# An antibody Fv against a Bacillota Smr domain

The starting design was an antibody Fv modelled against an Smr domain-containing protein from Bacillota.

Starting design: VH: QVQLVQSGAEVKKPGASVKVSCKASGYTSTENYVNWMRQAPGQGLEWMGWIYAATRKTTYADKFQGRVTFTLDTSISTAYMELSRLRSDDTAVYYCARVDLSGWGGHGEKWGQGTLVTVSS VL: DVVMTQSPLSLPVTLGQPASISCRSSQSLVDSDGANQLHWYLQKPGQSPQLLIYLVSFREWGVPDRFSGSGSGTDFTLKISRVEAEDVGVYYCMQGLDSPFTFGQGTKLEIK

Target: MKEPFVTIDLHGMRQDEAIKIIDKAIAAADATTYQIRLIHGYNRGTSLRTMIYDWYRYESKIKRIIPGDNPGITILVMRELYGT

In silico complex, binder last:
């Protein structure tokens, strides 16, 4: 059984390296993956957050990109809890 | 942790309306759904619909379409369900349930304590 | 509407013994991404329902690992490996695929 929550710490990472790690996580996601939670921080700017929204906007496996419960976290919703 | 507190029990006559409140205390993300269910005495659960807090988009079960309205007052973290043209078979305990998409540790589904609405002639 | 049928409706169990509850849907619950939109709830006596398992097999936070779910398509099962006194109540399956979302009739688990 795969983990429904996948957490990735991107803090302090360059954008190009972050893309590689996120791409790998998206590729590994399947029907049992609920969310990929990306920890990027915000105290040193928002460049990782902006990249995530810009780079992954049209990724077909991602249902929505939403903020986490603090500004240093962005969530890739891989699966809606309801089919609507 | 989020807690949901619903308004108190109500006794109504057929043809009246009832408005049940559901107040979330603690944390108030907008990335959540508020579901409404009911349970008639001795019966199972029935889904009435939901409202998505971020957009206020509503979905009503067809059975209740035209009789039920879901609203939010975000200034006091409160969801409302209003059911009109009450009938005796609307007697039930009404529940709100909040599904939080953004929190740590899961999707965070919490239910209110329920509100008994009795419709009697 | 999708009809959810539970079996059994009444389930007396001896403490420490396993329990199994079946849930069958009138339509496949597989969504376009291959996930099954099936959830399990417990309503303990005098309490509100609480989510136990979502998407067939994932336990909600705080749910003991003696609870497990399985199944696909139209046939689903909730299992309790060793029943404890706190497990008493009514168990509901619920489909979240098509509006209106619907619950099974409930399975009342009791200690005999």
């Amino acid at each position: 059984m795969k983990e429904p929550f996948v957490t990735i710490d991107l803090h302090g990472m360059r954008q190009d390296e972050a893309i590689k790690i996120i791409d790998k996580a998206i590729a590994a996601a399947d029907a049992t993956t609920y969310q990929i939670r990306l920890i990027h921080g915000y105290n040193r700017g928002t460049s990782l957050r902006t990249m995530i929204y810009d780079w992954y906007r049209y990724e077909s496996k991602i249902k929505r990109i939403i903020p986490g419960d603090n500004p240093g976290i962005t969530i890739l919703v891989m699966r809606e809890l309801y089919g609507t | 942790q989020v807690q949901l507190v619903q308004s108190g029990a109500e006794v109504k006559k057929p043809g009246a309306s009832v408005k049940v409140s559901c107040k979330a205390s603690g944390y108030t993300s907008t990335e959540n759904y508020v579901n409404w269910m009911r349970q008639a005495p001795g019966q199972g659960l029935e889904w009435m619909g939901w409202i998505y807090a971020a957009t206020r988009k509503t979905t009503y079960a067809d059975k209740f379409q035209g009789r039920v309205t879901f609203t939010l007052d975000t200034s006091i973290s409160t969801a409302y369900m209003e059911l009109s043209r009450l009938r005796s078979d609307d007697t039930a305990v009404y529940y709100c349930a909040r599904v939080d998409l953004s929190g740590w540790g899961g999707h965070g589904e919490k239910w209110g304590q329920g509100t008994l609405v009795t419709v009697s002639s | 509407d999708v009809v959810m049928t539970q079996s059994p409706l009444s389930l007396p169990v001896t403490l420490g013994q396993p329990a199994s509850i079946s849930c069958r849907s009138s339509q496949s619950l597989v969504d376009s991404d291959g996930a099954n939109q099936l959830h399990w709830y417990l309503q303990k006596p005098g309490q509100s329902p609480q989510l136990l398992i979502y998407l067939v097999s994932f336990r909600e936070w705080g749910v003991p690992d003696r609870f497990s779910g399985s199944g696909s398509g139209t046939d689903f099962t909730l299992k309790i490996s060793r029943v404890e006194a706190e497990d008493v109540g009514v168990y509901y399956c619920m489909q979240g695929l098509d509006s209106p979302f619907t619950f099974g009739q409930g399975t009342k688990l009791e200690i005999k």

Residues are numbered sequentially along each chain, with the binder's marked VH or VL. CDR-H3 lay against the target's strands at Gln35, Arg37 and Ile73 and reached its loop residue Asp69. CDR-H1 and CDR-H2 met target Arg64, CDR-L1 faced Lys63 and Arg79, and both chains gathered around the target's Leu81 and Tyr82. All structures and binding changes were predicted computationally, and none was confirmed by measurement.

## The target's strands and N-terminal edge

The first round tried VH S102T in CDR-H3. The serine had rested on target Gly68 and made a backbone-to-backbone hydrogen bond with Asp69. Against the start, the swap was predicted to give a better binder, and it became the running best. Threonine packed against target Gly68, Asp69 and Ile75, while its backbone now bonded to Arg37. Its added methyl group probably improved the fit against the strand.

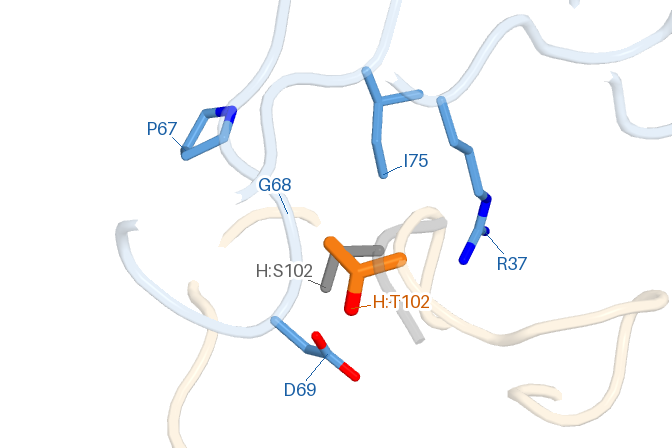
VH S102T is shown with the old side chain gray, the new one orange, and target residues including Arg37, Gly68, Asp69 and Ile75 blue. These views use one predicted model apiece and draw its polar contacts as dashes; the text counts only contacts that most of the models share.

VH Y52N replaced a CDR-H2 tyrosine that hydrogen-bonded to target Arg64. Affinity was predicted to fall, so the tyrosine stayed. Asparagine made no lasting contact, probably being too short to reach. New contacts with target Tyr82 from VH Glu109, VL Tyr41 and VL Met94 did not compensate.

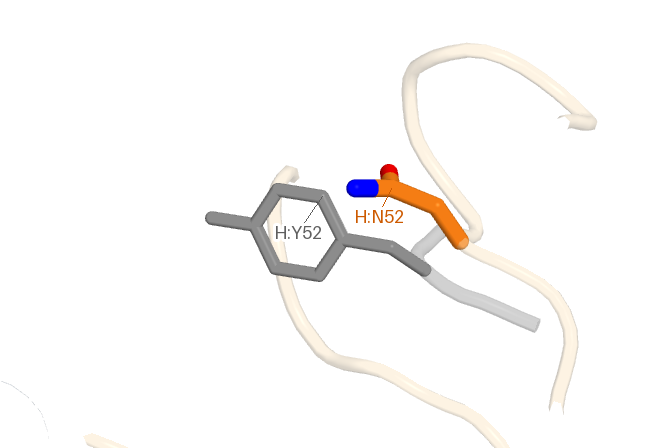
VH Y52N is shown with the earlier binder laid onto the new pose.

VH E31D shortened a CDR-H1 glutamate that formed a salt bridge with target Arg64 and lay against Ile66. The modelled association deteriorated sharply, and the swap was dropped. No reliable pose emerged. Since aspartate kept the charge, the lost reach may have mattered.

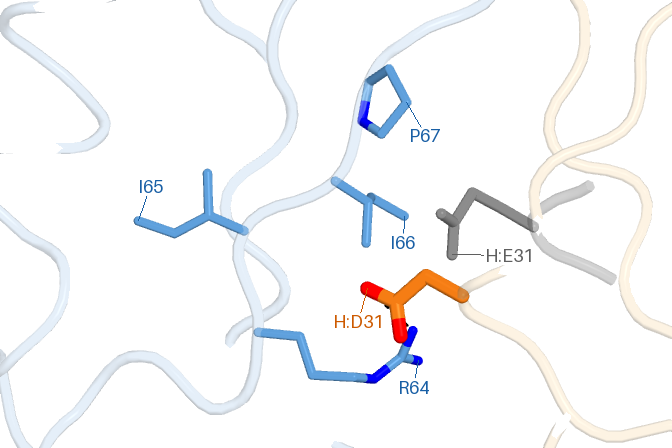
VH E31D is shown near target Arg64, Ile65, Ile66 and Pro67.

VL F58Y added a hydroxyl to a CDR-L2 ring that touched target Pro4 and Thr32. For predicted binding this was strongly detrimental, and it was set aside. The complex could not be modelled with confidence, but a longer, more polar side chain may have fitted this edge poorly.

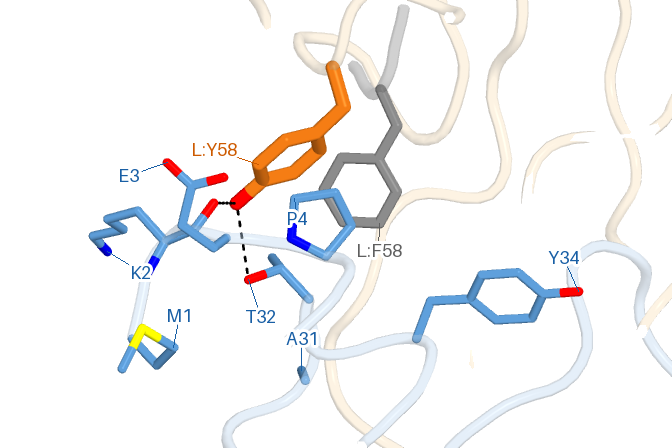
VL F58Y is shown with target Met1 through Pro4, Ala31, Thr32 and Tyr34.

VH Y52P returned to the tyrosine bonded to target Arg64. It was predicted to harm binding and was not kept. Proline found no stable partner, and VH Trp50 lost its packing on target Tyr82 as VL Met94 gained contact there. Like asparagine, proline gave up the bond to Arg64, a likely shared cause.

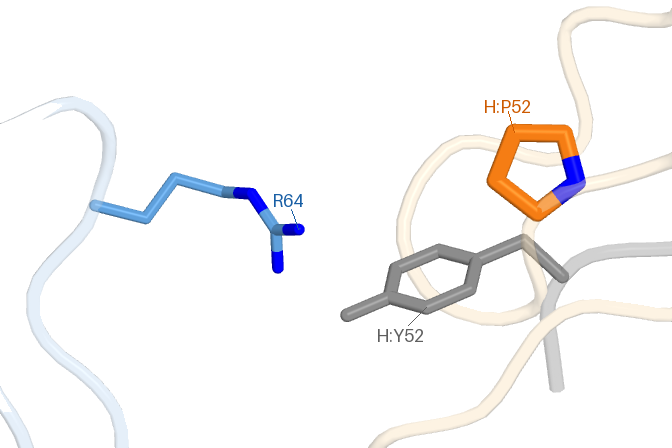
VH Y52P is shown beside target Arg64.

## The VL loops around target Ala31 and Thr32

VL D33K reversed the charge of a CDR-L1 aspartate that formed a salt bridge with target Lys63. Against the running best, it was predicted to make a better binder and was carried forward. The lysine lay against target Ala31 and Arg79, although its charge sat near Lys63. Elsewhere, VH Tyr33 gained hydrogen bonds to target Arg64 and Glu80, and VH Tyr52 packed against Arg64, while VH Glu31 lost its salt bridge. The new packing and rearranged bonds may have outweighed the repulsion, since charge alone would have suggested a loss.

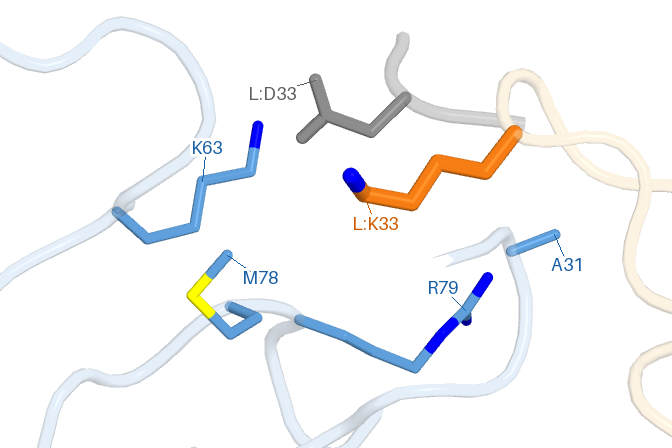
VL D33K is shown among target Ala31, Lys63, Met78 and Arg79.

VL F58L replaced the phenylalanine that by then touched target Lys2, Pro4 and Thr32. Predicted affinity rose, and the swap joined the running best. Leucine touched only Thr32, while VL His39 gained packing against target Leu81. Taken with the tyrosine result, this suggested that a smaller nonpolar residue let neighbouring parts of VL settle better.

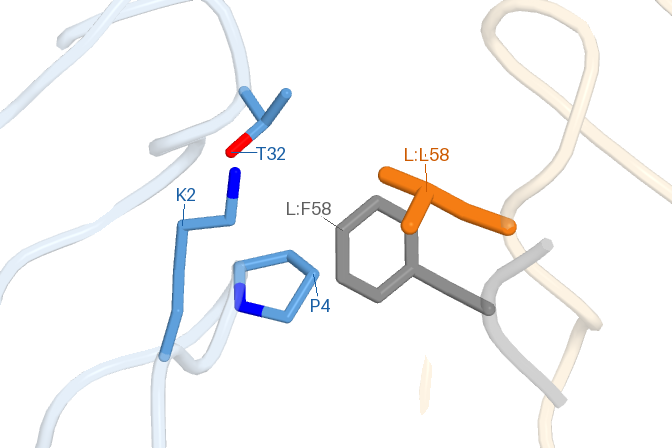
VL F58L is shown with target Lys2, Pro4 and Thr32.

VL A35W enlarged a CDR-L1 alanine that sat against target Ala31. The computed association became far worse, and alanine was retained. There was no dependable pose to inspect, but the indole probably needed more room than the site offered.

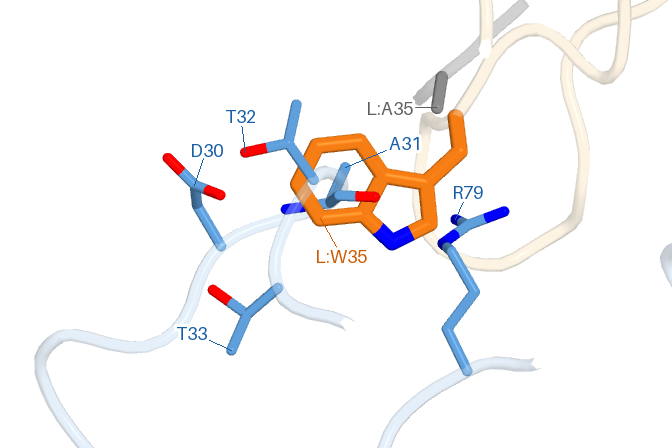
VL A35W is laid onto the earlier pose, near target Asp30 through Thr33 and Arg79.

VL L55I moved the branch point of a CDR-L2 leucine packed against target Thr32 and Tyr34. For predicted binding it was about neutral, and the running best kept leucine. Isoleucine held the same partners. VL Leu58 gained contact with target Pro4, while VH Thr102 lost target Ile75 and VL Lys33 lost a hydrogen bond to the backbone of target Met78. Either isomer apparently covered this patch adequately.

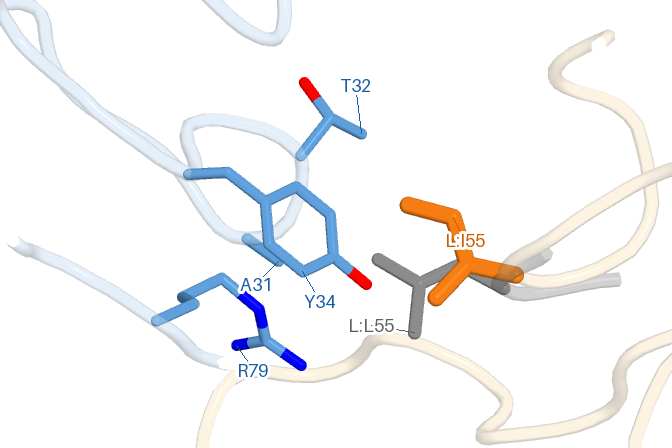
VL L55I is shown with target Ala31, Thr32, Tyr34 and Arg79.

## The target's C-terminal loop and neighbouring strands

VH Y33F removed the hydroxyl from a CDR-H1 tyrosine that hydrogen-bonded to target Arg64 and Glu80 and also leaned on Glu80. The swap was predicted to be highly detrimental and was discarded. No trustworthy pose was obtained. Because the ring remained, the hydroxyl's bonds were the likely loss.

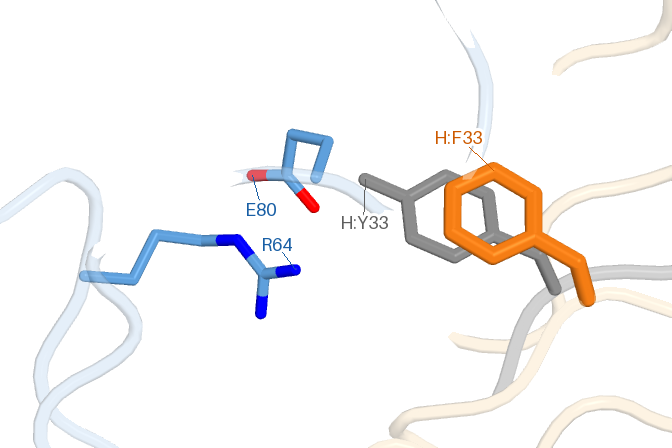
VH Y33F is shown with target Arg64 and Glu80.

VH G106L added a side chain to a CDR-H3 glycine that only grazed target Phe5. It was predicted to leave a much poorer binder than the running best, so glycine stayed. Leucine made no persistent contact. VH Tyr33 lost its bond to target Arg64 and its packing on Glu80, and VH Leu101 left target Ile66. Gains elsewhere, including a restored salt bridge from VH Glu31, did not compensate. The loop may have depended on glycine's small size or backbone freedom.

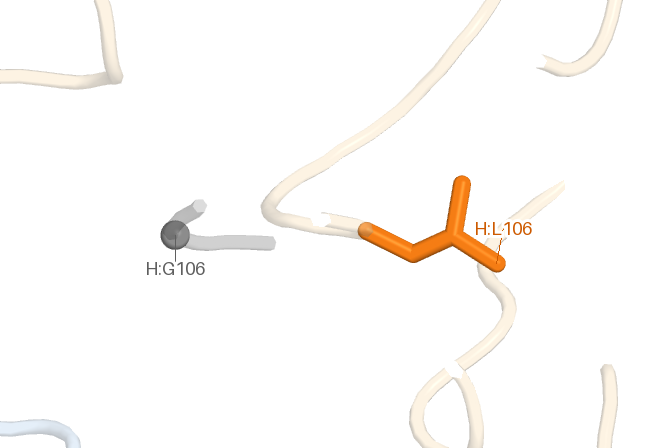
VH G106L is shown with the earlier binder laid onto the new pose.

VH H107D replaced a CDR-H3 histidine nestled against target Phe5, Tyr34 and Leu81. Expected affinity fell steeply, and the swap was dropped. The variant could not be placed confidently. A short, charged carboxylate would probably be costly to bury among these largely nonpolar side chains.

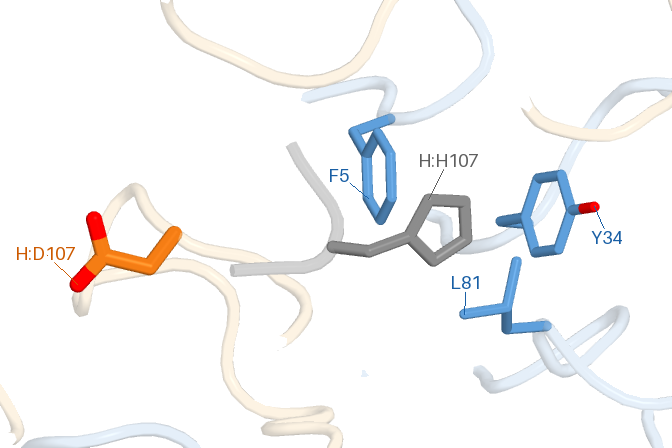
VH H107D is laid onto the earlier pose, beside target Phe5, Tyr34 and Leu81.

The next round tried VL G96L in CDR-L3, where the glycine's backbone hydrogen-bonded to that of target Gly83. The modelled association deteriorated greatly, and glycine was kept. The pose was uncertain, but leucine may have blocked the close approach of the backbones or reshaped the loop.

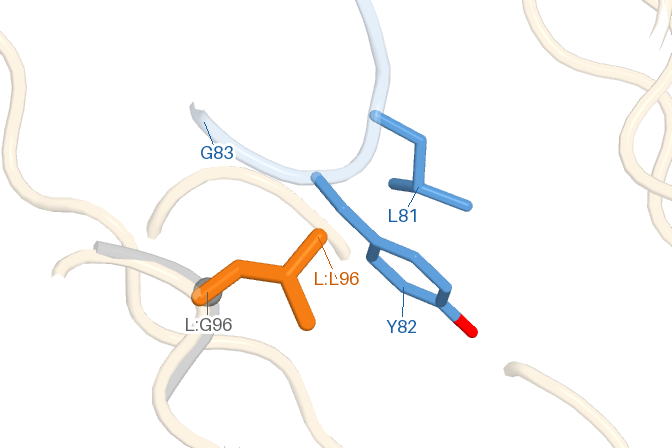
VL G96L is laid onto the earlier pose, beside target Leu81, Tyr82 and Gly83.

VH E31L revisited the glutamate, which in the running best only packed against target Ile66. For computed binding it was severely detrimental, and it was not adopted. Leucine held no stable contact. VH Tyr33 lost its bond to target Glu80, VH Leu101 its backbone bond to target Gln35, and VH Thr102 its packing on target Gly68. Together with E31D, this hinted that both length and polarity mattered, though glutamate's own contact did not explain so large an effect.

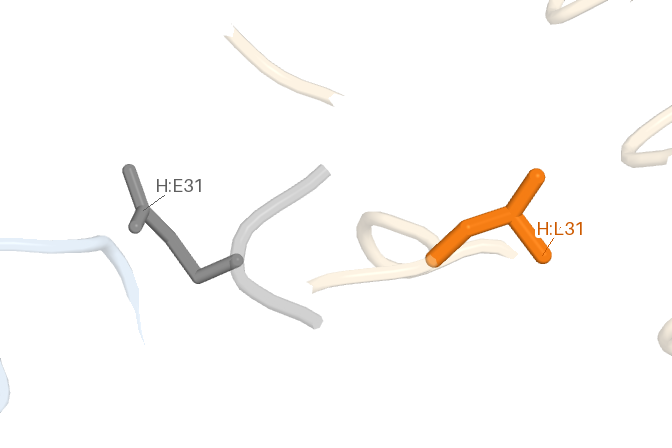
VH E31L is shown with the earlier binder laid onto the new pose.

VH W50F shrank a CDR-H2 aromatic that rested against target Tyr82. It was predicted to be roughly neutral for binding, and tryptophan stayed. Phenylalanine made no consistent contact, suggesting that the tryptophan's packing added little at a residue already well surrounded.

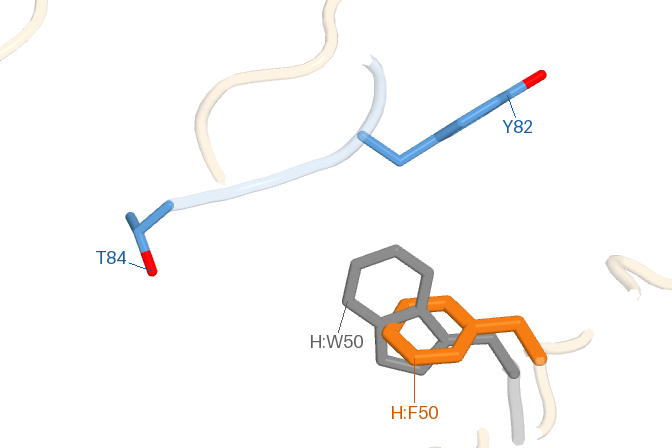
VH W50F is shown with target Tyr82 and Thr84.

VH N35D placed a charge where a CDR-H1 asparagine touched target Tyr82. Against the running best, it was predicted to give a far poorer binder and was rejected. No reliable complex was obtained. With the shape nearly unchanged, the likely cost was burying a negative charge beside the ring.

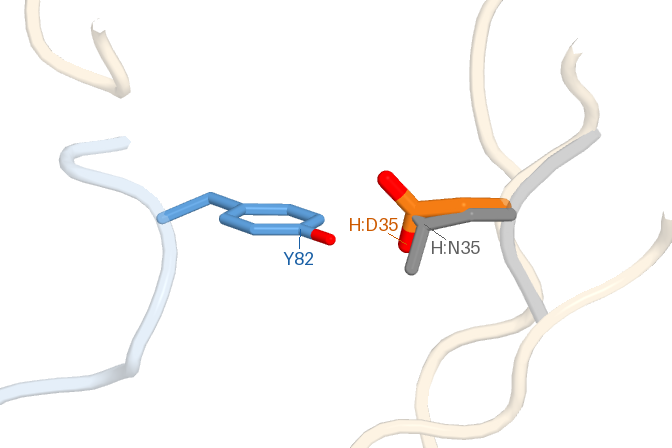
VH N35D is laid onto the earlier pose, beside target Tyr82.

## The interface as a whole

The best design of the series carried VH S102T, VL D33K and VL F58L. It was predicted to bind far better than the start, and its interface was modelled with confidence.

Final design: VH: QVQLVQSGAEVKKPGASVKVSCKASGYTSTENYVNWMRQAPGQGLEWMGWIYAATRKTTYADKFQGRVTFTLDTSISTAYMELSRLRSDDTAVYYCARVDLTGWGGHGEKWGQGTLVTVSS VL: DVVMTQSPLSLPVTLGQPASISCRSSQSLVDSKGANQLHWYLQKPGQSPQLLIYLVSLREWGVPDRFSGSGSGTDFTLKISRVEAEDVGVYYCMQGLDSPFTFGQGTKLEIK

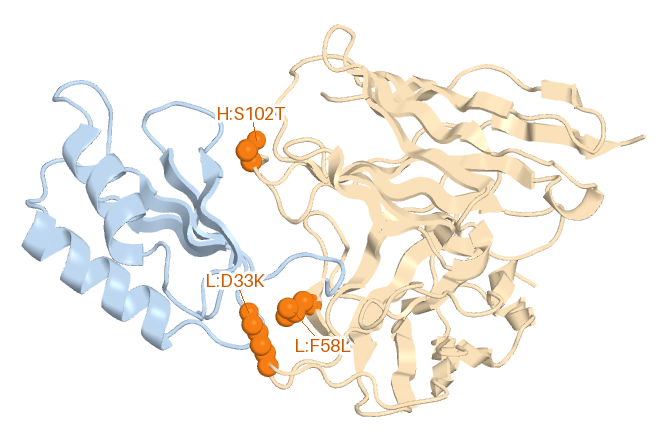
The final complex is shown with the target pale blue, the binder pale orange, and side chains that differ from the start as orange spheres.

Along the target's strands, the predictions favored threonine over serine at VH 102, within a CDR-H3 that bonded to target Gln35, Arg37 and Asp69. Around target Arg64, Ile66 and Glu80, they favored hydrogen-bonding tyrosines at VH 33 and 52 and glutamate at VH 31. The target's Leu81 to Gly83 stretch was best met by histidine at VH 107, neutral asparagine at VH 35 and glycine at VL 96. Near target Ala31 and Thr32, the preferences were lysine at VL 33, a small residue at VL 35 and leucine rather than an aromatic at VL 58. VH 50 and VL 55 each tolerated a similar hydrophobic residue.

The predictions argued against adding bulk at VH 106, VL 35 or VL 96, placing aspartate at VH 35 or 107, and removing the tyrosine hydrogen bonds to target Arg64 and Glu80.